Scientist: How does a nanobody grip a largely helical surface where greasy and aromatic side chains lie right beside charged ones? It has to cover the nonpolar parts without stranding a charge away from water. The target here is a MarR family transcriptional regulator from Streptomyces.

Target sequence: MTLNADEHALLRLIAQSPEPVAASDFFHTIRPANFERSAAEEDPRRVAWQEKQFGLYKAMIDLHDAGLIRIVHPANGERPDLMEATEAGHAALN

Starting nanobody, numbered sequentially along the chain: EVQLLESGGGEVQPGGSLRLSCAASGFTLKYYAMSWYRQAPGKQREWVSTIGVLGRTKYAESVKGRFTISRDNAKNTLYLQMSSLRAEDTAVYYCATDQRFLGGYLYGIGKNYWGQGTLVTVKP

The two are predicted to dock like this:
């Protein structure tokens, strides 16, 4: 299946990491906020950004379901799951 | 509109089994951590079980080994298989999305959605 832009960006960043990494560490990198911290919760830019963050979360889930990333160190209450790209995940980037 | 609709409750003898279903509509269930809760008359609602977005399951100690949470993403449906039922399992059972179990990936995004409940009665 063809990866969408969020899936591709997230997979690339995970695959480039030399050690297992939390996928969420990249969410703000891929989709930075574009509104003032003082903006109201209903501000359209804040709402749109939140939808983009949820889109990255969905991308992580879809990459995992497709076998392109895997959990190496499960979450332990202090940190999230740490993940790595699978061989299929590396191949999907080519 | 988002809805969660529980079914499968009923009366059962001690030691019996029931399978609860929770049909989700208006959203794609696989992207949410999903939980079952229950509330007996006069008691606080208590957590029963959770299935995370990446498939990990957790259970309250009181049901561990007797209940199995699962989901069918193609049918957009959550399940609770209950076996070895006891009188203390009598309660209204609710399914819900559960932000506490999003695996640490997103904080504060979205609302928790709740079903209306289905009654399970284990006869004395």
């Amino acid at each position: 299946m063809t990866l969408n832009a969020d899936e591709h960006a997230l997979l690339r960043l995970i695959a480039q990491s030399p050690e297992p990494v939390a996928a969420s560490d990249f969410f703000h990198t891929i989709r930075p906020a574009n509104f003032e911290r003082s903006a109201a919760e209903e501000d359209p830019r804040r709402v749109a950004w939140q939808e983009k963050q949820f889109g990255l979360y969905k991308a992580m889930i879809d990459l995992h379901d497709a076998g392109l990333i895997r959990i190496v160190h499960p979450a332990n209450g202090e940190r999230p799951d740490l993940m790595e790209a699978t061989e299929a995940g590396h191949a999907a980037l080519n | 509109e988002v809805q969660l609709l529980e079914s499968g409750g009923g009366e059962v003898q001690p030691g019996g089994s029931l399978r609860l279903s929770c049909a989700a509509s208006g959203f794609t269930l696989k992207y949410y951590a999903m939980s079952w809760y229950r509330q007996a008359p006069g008691k606080q609602r208590e957590w029963v079980s959770t299935i995370g977005v990446l498939g990990r399951t957790k259970y309250a100690e009181s049901v561990k080994g007797r209940f199995t949470i699962s989901r069918d993403n193609a049918k957009n449906t959550l399940y609770l298989q209950m076996s070895s039922l006891r009188a203390e399992d009598t309660a209204v059972y609710y399914c819900a999305t559960d932000q506490r179990f999003l695996g640490g990936y997103l904080y504060g995004i979205g609302k928790n959605y709740w079903g209306q409940g289905t009654l399970v009665t284990v006869k004395p």

Colleague: All the structures and outcomes here are computed, not measured. In the starting model, the binder's CDR1 loop meets the target's helical stretch from F54 to D65. CDR2 shares that stretch and reaches target I71 and D81, while CDR3 lies against target S24, F27, Q53, F54 and Y57. Each step is made on the best design so far and compared with it.

Scientist: What does L54N do in the binder's CDR2?

Colleague: It scores far below the start. Leucine rests against target I61, H64 and I71, and with asparagine there is no reliable predicted placement. A polar amide probably suits that mostly nonpolar patch poorly.

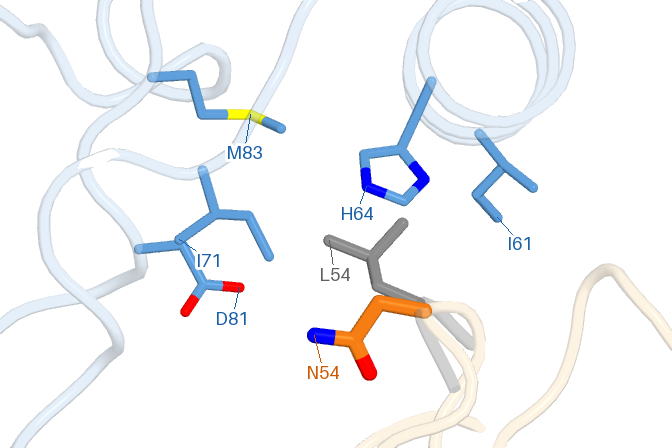
L54N overlaid on the earlier pose near target I61, H64, I71, D81 and M83, with the old side chain gray, the new one orange and target residues blue. The close-ups each come from a single predicted structure, whose polar contacts are dashed; the text counts only contacts that most of the models share.

Scientist: And L54F/R56D/Y105S, spanning CDR2 and CDR3?

Colleague: That scores above the start, and all three mutations carry forward. Phenylalanine keeps leucine's partners and adds target M60 and M83. Meanwhile, binder D56 loses arginine's salt bridge to target D81, and S105 only grazes target S24, where tyrosine packed. Wider nonpolar coverage may outweigh those losses, but this step cannot divide the credit.

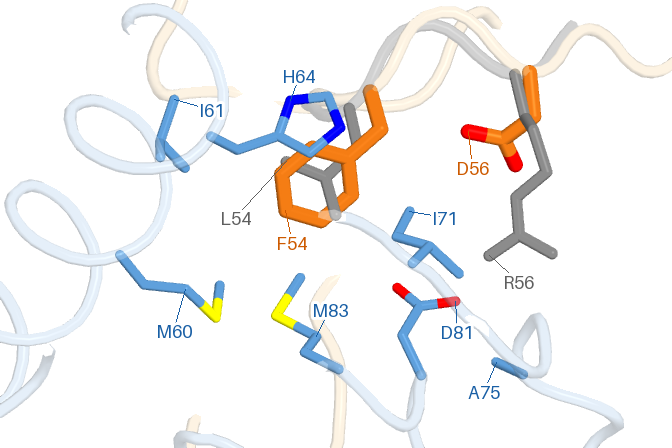
L54F and R56D with target M60, I61, H64, I71, A75, D81 and M83.

Scientist: How about Y32E/F54S/L106Y, one mutation in each loop?

Colleague: It falls far below the best design so far. Before the change, binder Y32 touches the target's own F54, binder F54 covers the patch around target I71, and L106 meets target F27, Q53 and Y57. All three replacements add polarity, which may be costly, but the variant's placement is too uncertain to single one out.

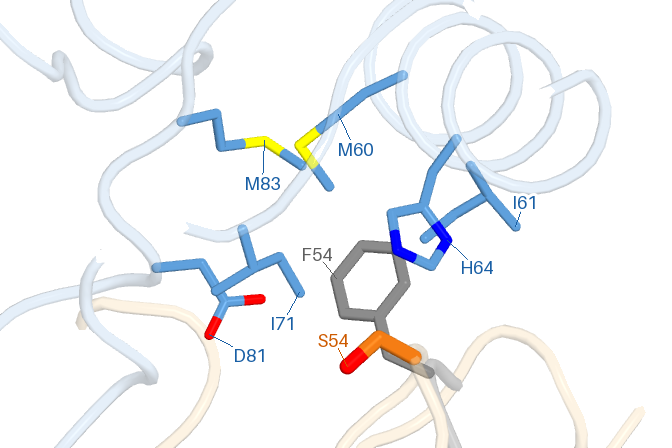
F54S with target M60, I61, H64, I71, D81 and M83.

Scientist: What happens with K30N in CDR1?

Colleague: The score drops far below the best design so far. Lysine forms salt bridges with target D62 and D65. Asparagine is shorter and neutral, so lost charge pairing may be why no convincing complex emerges.

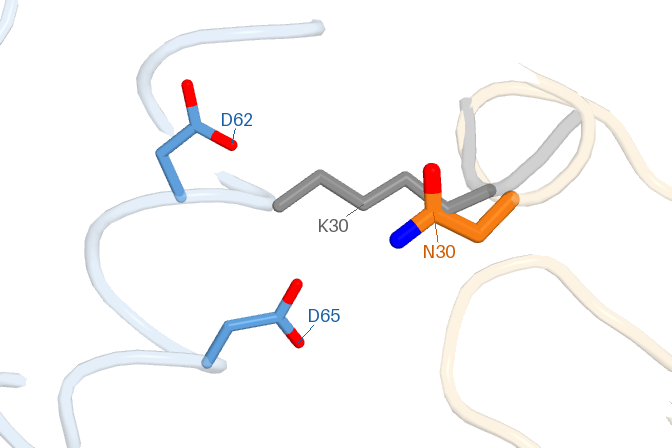
K30N overlaid on the earlier pose, with target D62 and D65.

Scientist: And next door, Y31L?

Colleague: Far below as well. Tyrosine lies against target K58, I61 and D62 and hydrogen-bonds to D62. Leucine offers neither a flat ring nor a hydroxyl, and either loss could explain why its binding arrangement is unresolved.

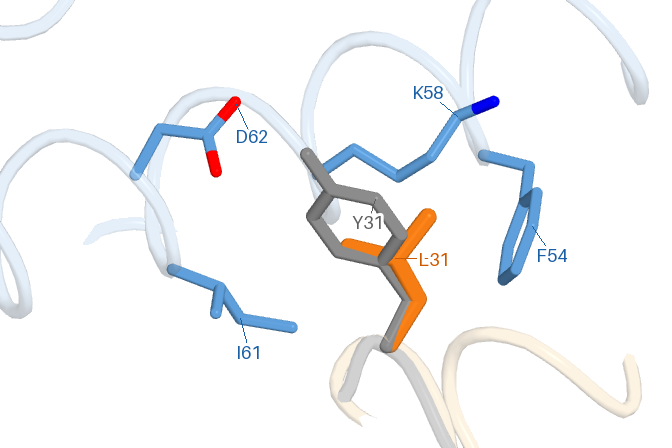
Y31L on the earlier pose, with target F54, K58, I61 and D62.

Scientist: Where does Y31W/V53I/F54N land?

Colleague: Far below the best design so far, without a dependable pose. It removes the binder's Y31 hydroxyl, enlarges V53 where it meets target Y57 and I61, and trades the ring at binder position 54 for an amide. Asparagine already fared badly there, though the other mutations may contribute.

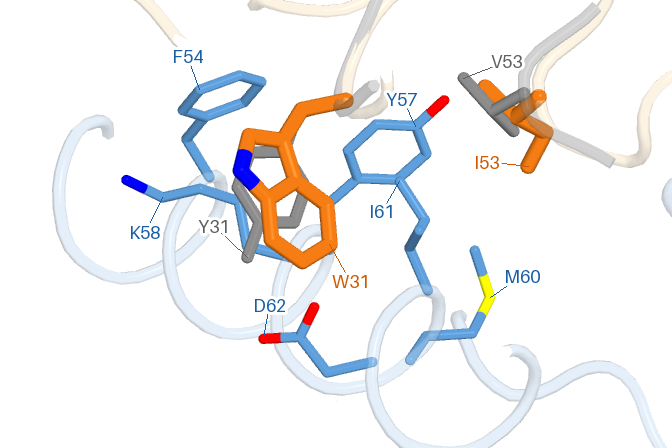
Y31W and V53I on the earlier pose, with target F54, Y57, K58, M60, I61 and D62.

Scientist: What about K30I?

Colleague: This scores far below the best design so far, and its position on the target is uncertain. A branched hydrocarbon cannot replace the salt bridges to target D62 and D65. With both a polar and a nonpolar substitute faring poorly, lysine's charge and reach look important.

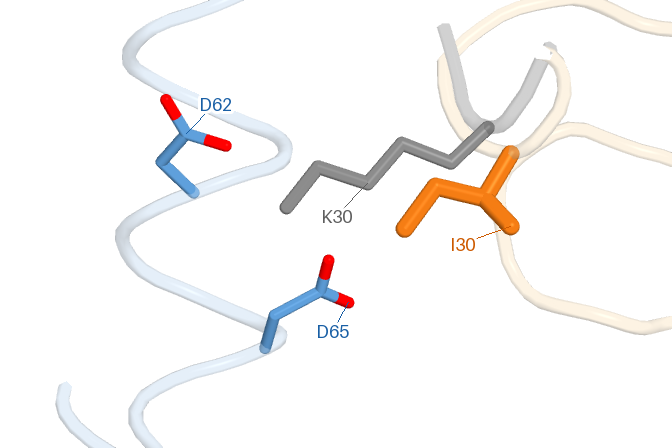
K30I on the earlier pose, beside target D62 and D65.

Scientist: How does Y31W do by itself?

Colleague: On its own it also lands far below the best design so far, with no trustworthy placement. Being aromatic is apparently insufficient. The bulkier indole may fit poorly along target K58 and I61, or fail to reproduce tyrosine's hydrogen bond to D62.

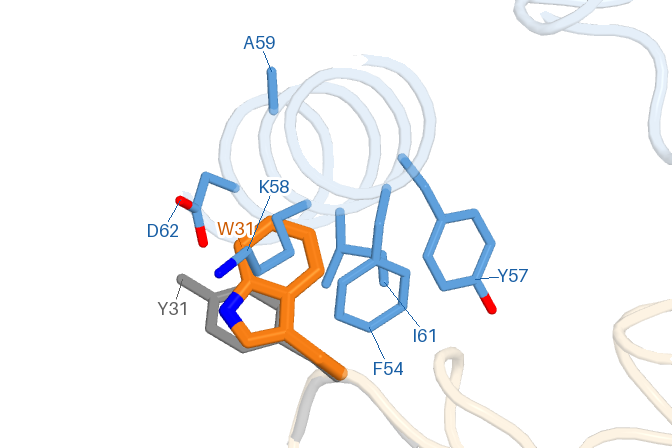
Y31W on the earlier pose, with target F54, Y57, K58, A59, I61 and D62.

Scientist: Suppose the binder takes F54L, returning to its starting residue.

Colleague: Then it scores far below the best design so far and has no clear docking arrangement. Since binder D56 and S105 remain, this isolates phenylalanine's advantage in that background. The likely reason is its reach to target M60 and M83, which leucine lacks in the starting model.

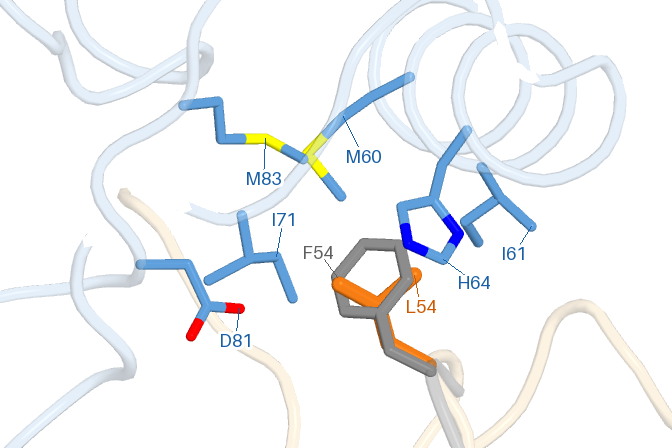
F54L with target M60, I61, H64, I71, D81 and M83.

Scientist: What comes of Y31V/L102A/S105L?

Colleague: A score far below the best design so far. Valine removes the ring and hydroxyl facing target D62, alanine shortens a CDR3 side chain that leans on target Y57, and leucine adds bulk near target S24. The predicted complex is unreliable, and the three effects cannot be separated.

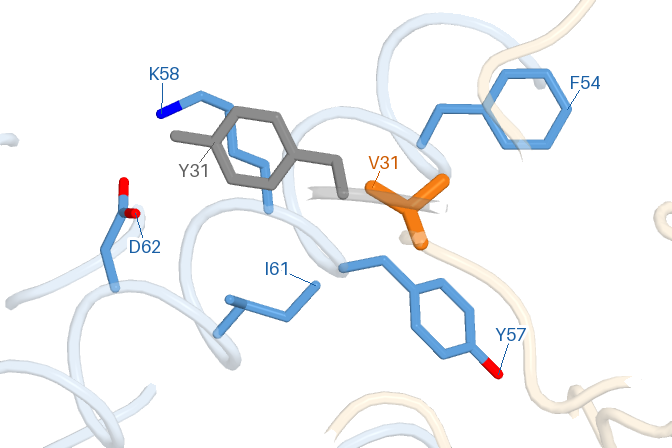
Y31V with target F54, Y57, K58, I61 and D62.

Scientist: And Y31N?

Colleague: It comes in far below the best design so far, with its placement in doubt. Asparagine can donate a hydrogen bond, but it is probably too short to meet target D62 as tyrosine does while also covering K58 and I61.

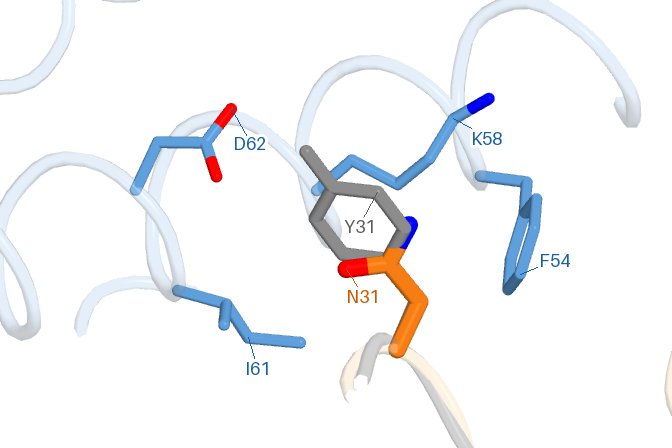
Y31N on the earlier pose, with target F54, K58, I61 and D62.

Scientist: What does L106F do in CDR3?

Colleague: It scores above the best design so far and is kept. Phenylalanine retains target F27 and Y57, gives up Q53 and gains S24. Elsewhere, binder V53 loses touch with target Y57. A ring may sit better than leucine among those aromatic neighbors, although the contacts show more of a shift than an expansion.

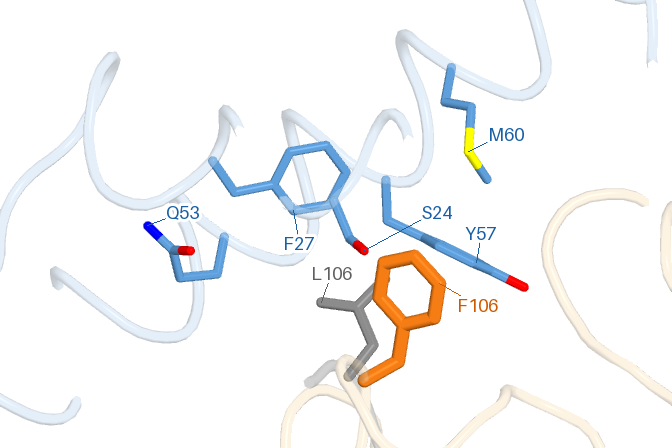
L106F with target S24, F27, Q53, Y57 and M60.

Scientist: How does the binder fare with F54L/F106L/I109E?

Colleague: It drops far below the best design so far and cannot be placed with confidence. Both rings revert to leucine, which earlier comparisons disfavor at each position. Glutamate also puts a charge where binder I109 touches target F54. That could be costly, but its separate effect is unknown.

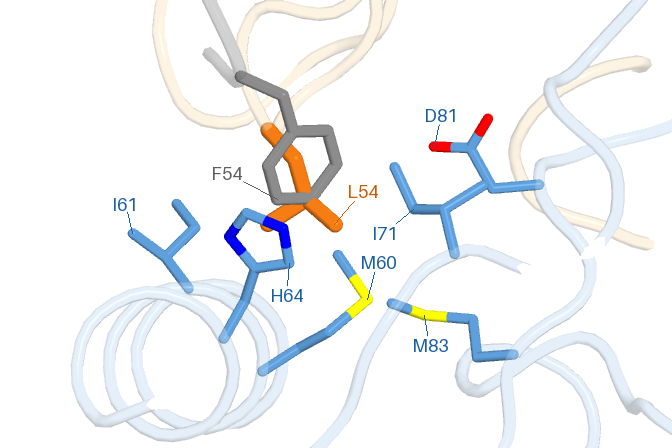
F54L shown against target M60, I61, H64, I71, D81 and M83.

Scientist: What about F54H in the binder?

Colleague: Histidine scores far below the best design so far. In that design's model, phenylalanine touches target H64, I71 and M83. Histidine still meets H64 and I71 but loses M83. A smaller, more polar ring seems able to occupy the site without matching its nonpolar character.

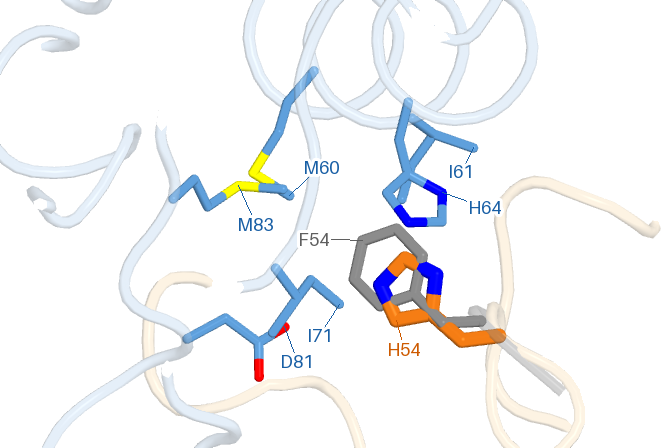
F54H with target M60, I61, H64, I71, D81 and M83.

Scientist: And D56R, which restores the starting residue in CDR2?

Colleague: That scores above the best design so far and carries forward. Aspartate has no lasting partner on the target, whereas arginine regains the salt bridge to D81, in a target loop. Replacing a like charge with an opposite one plausibly explains the gain. It also suggests that the earlier triple mutation advanced despite R56D.

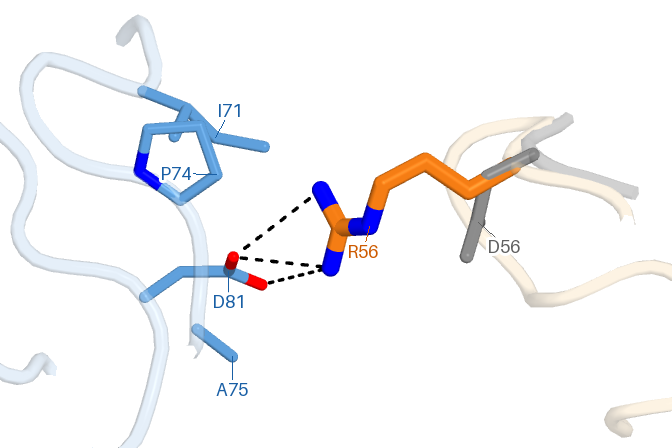
D56R with target I71, P74, A75 and D81.

Scientist: Where does Y31I come out?

Colleague: Far below the best design so far, with no well-defined complex. Isoleucine branches close to the backbone, and its side chain cannot hydrogen-bond to target D62. As with leucine, hydrophobic bulk alone seems a poor substitute for tyrosine.

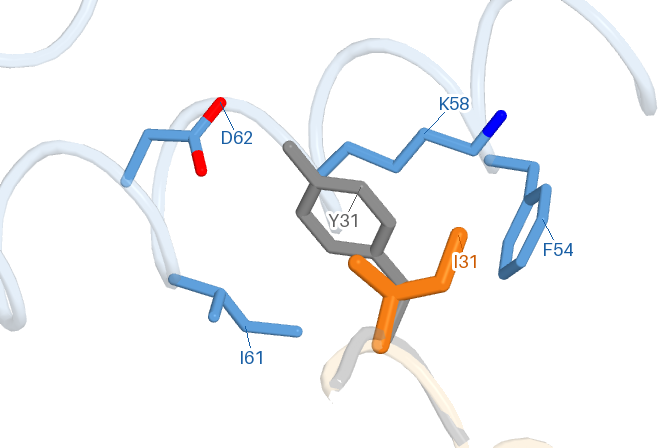
Y31I on the earlier pose, with target F54, K58, I61 and D62.

Scientist: What does F54K do to the binder?

Colleague: It sends the score far below the best design so far and leaves the pose unsettled. In the current model, phenylalanine contacts target M60, I61, H64, I71 and M83. Lysine would bring a charge into that mostly greasy patch, probably at a cost in shed water that nearby target D81 does not repay.

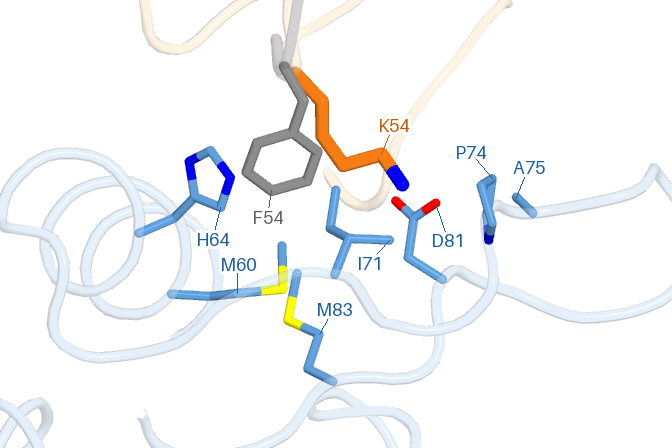
F54K on the earlier pose, with target M60, H64, I71, P74, A75, D81 and M83.

Scientist: Which design ranks highest overall?

Colleague: The one from the D56R step, which differs from the start by L54F/Y105S/L106F. It scores far above the start, and its interface is predicted with moderate confidence.

Its sequence: EVQLLESGGGEVQPGGSLRLSCAASGFTLKYYAMSWYRQAPGKQREWVSTIGVFGRTKYAESVKGRFTISRDNAKNTLYLQMSSLRAEDTAVYYCATDQRFLGGSFYGIGKNYWGQGTLVTVKP

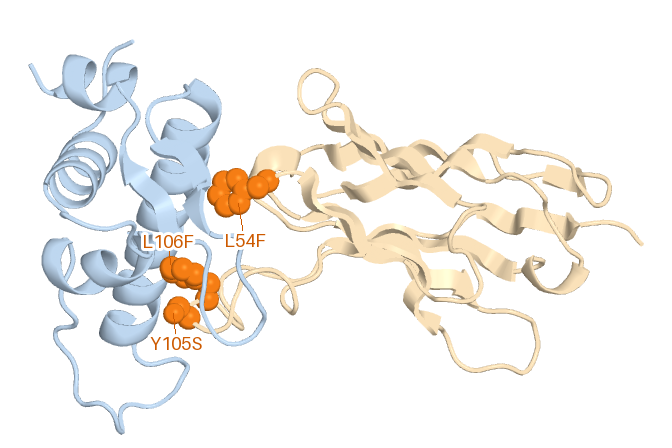
The whole final complex, with the target pale blue, the binder pale orange and side chains that differ from the start as orange spheres.

Scientist: So what does this target want from a binder?

Colleague: The predictions favor aromatic packing flanked by positive charges. On the binder, that means phenylalanine at 54 for the patch formed by target M60, I61, H64, I71 and M83, and phenylalanine at 106, which in the final model meets target S24 and F27. Tyrosine at 31 combines packing with a hydrogen bond to target D62 and outscores every substitute tried. Lysine at 30 pairs with target D62 and D65, and arginine at 56 with target D81.

Binder Y32 and I109 also cover target F54, V53 meets target I61, and L102 meets target Y57. Those binder positions, like 105, change only alongside others, so their preferences remain open. The predictions argue against smaller, polar or charged residues at binder position 54, a neutral residue at 30, an acid at 56, and replacements at 31 that keep only part of tyrosine's chemistry.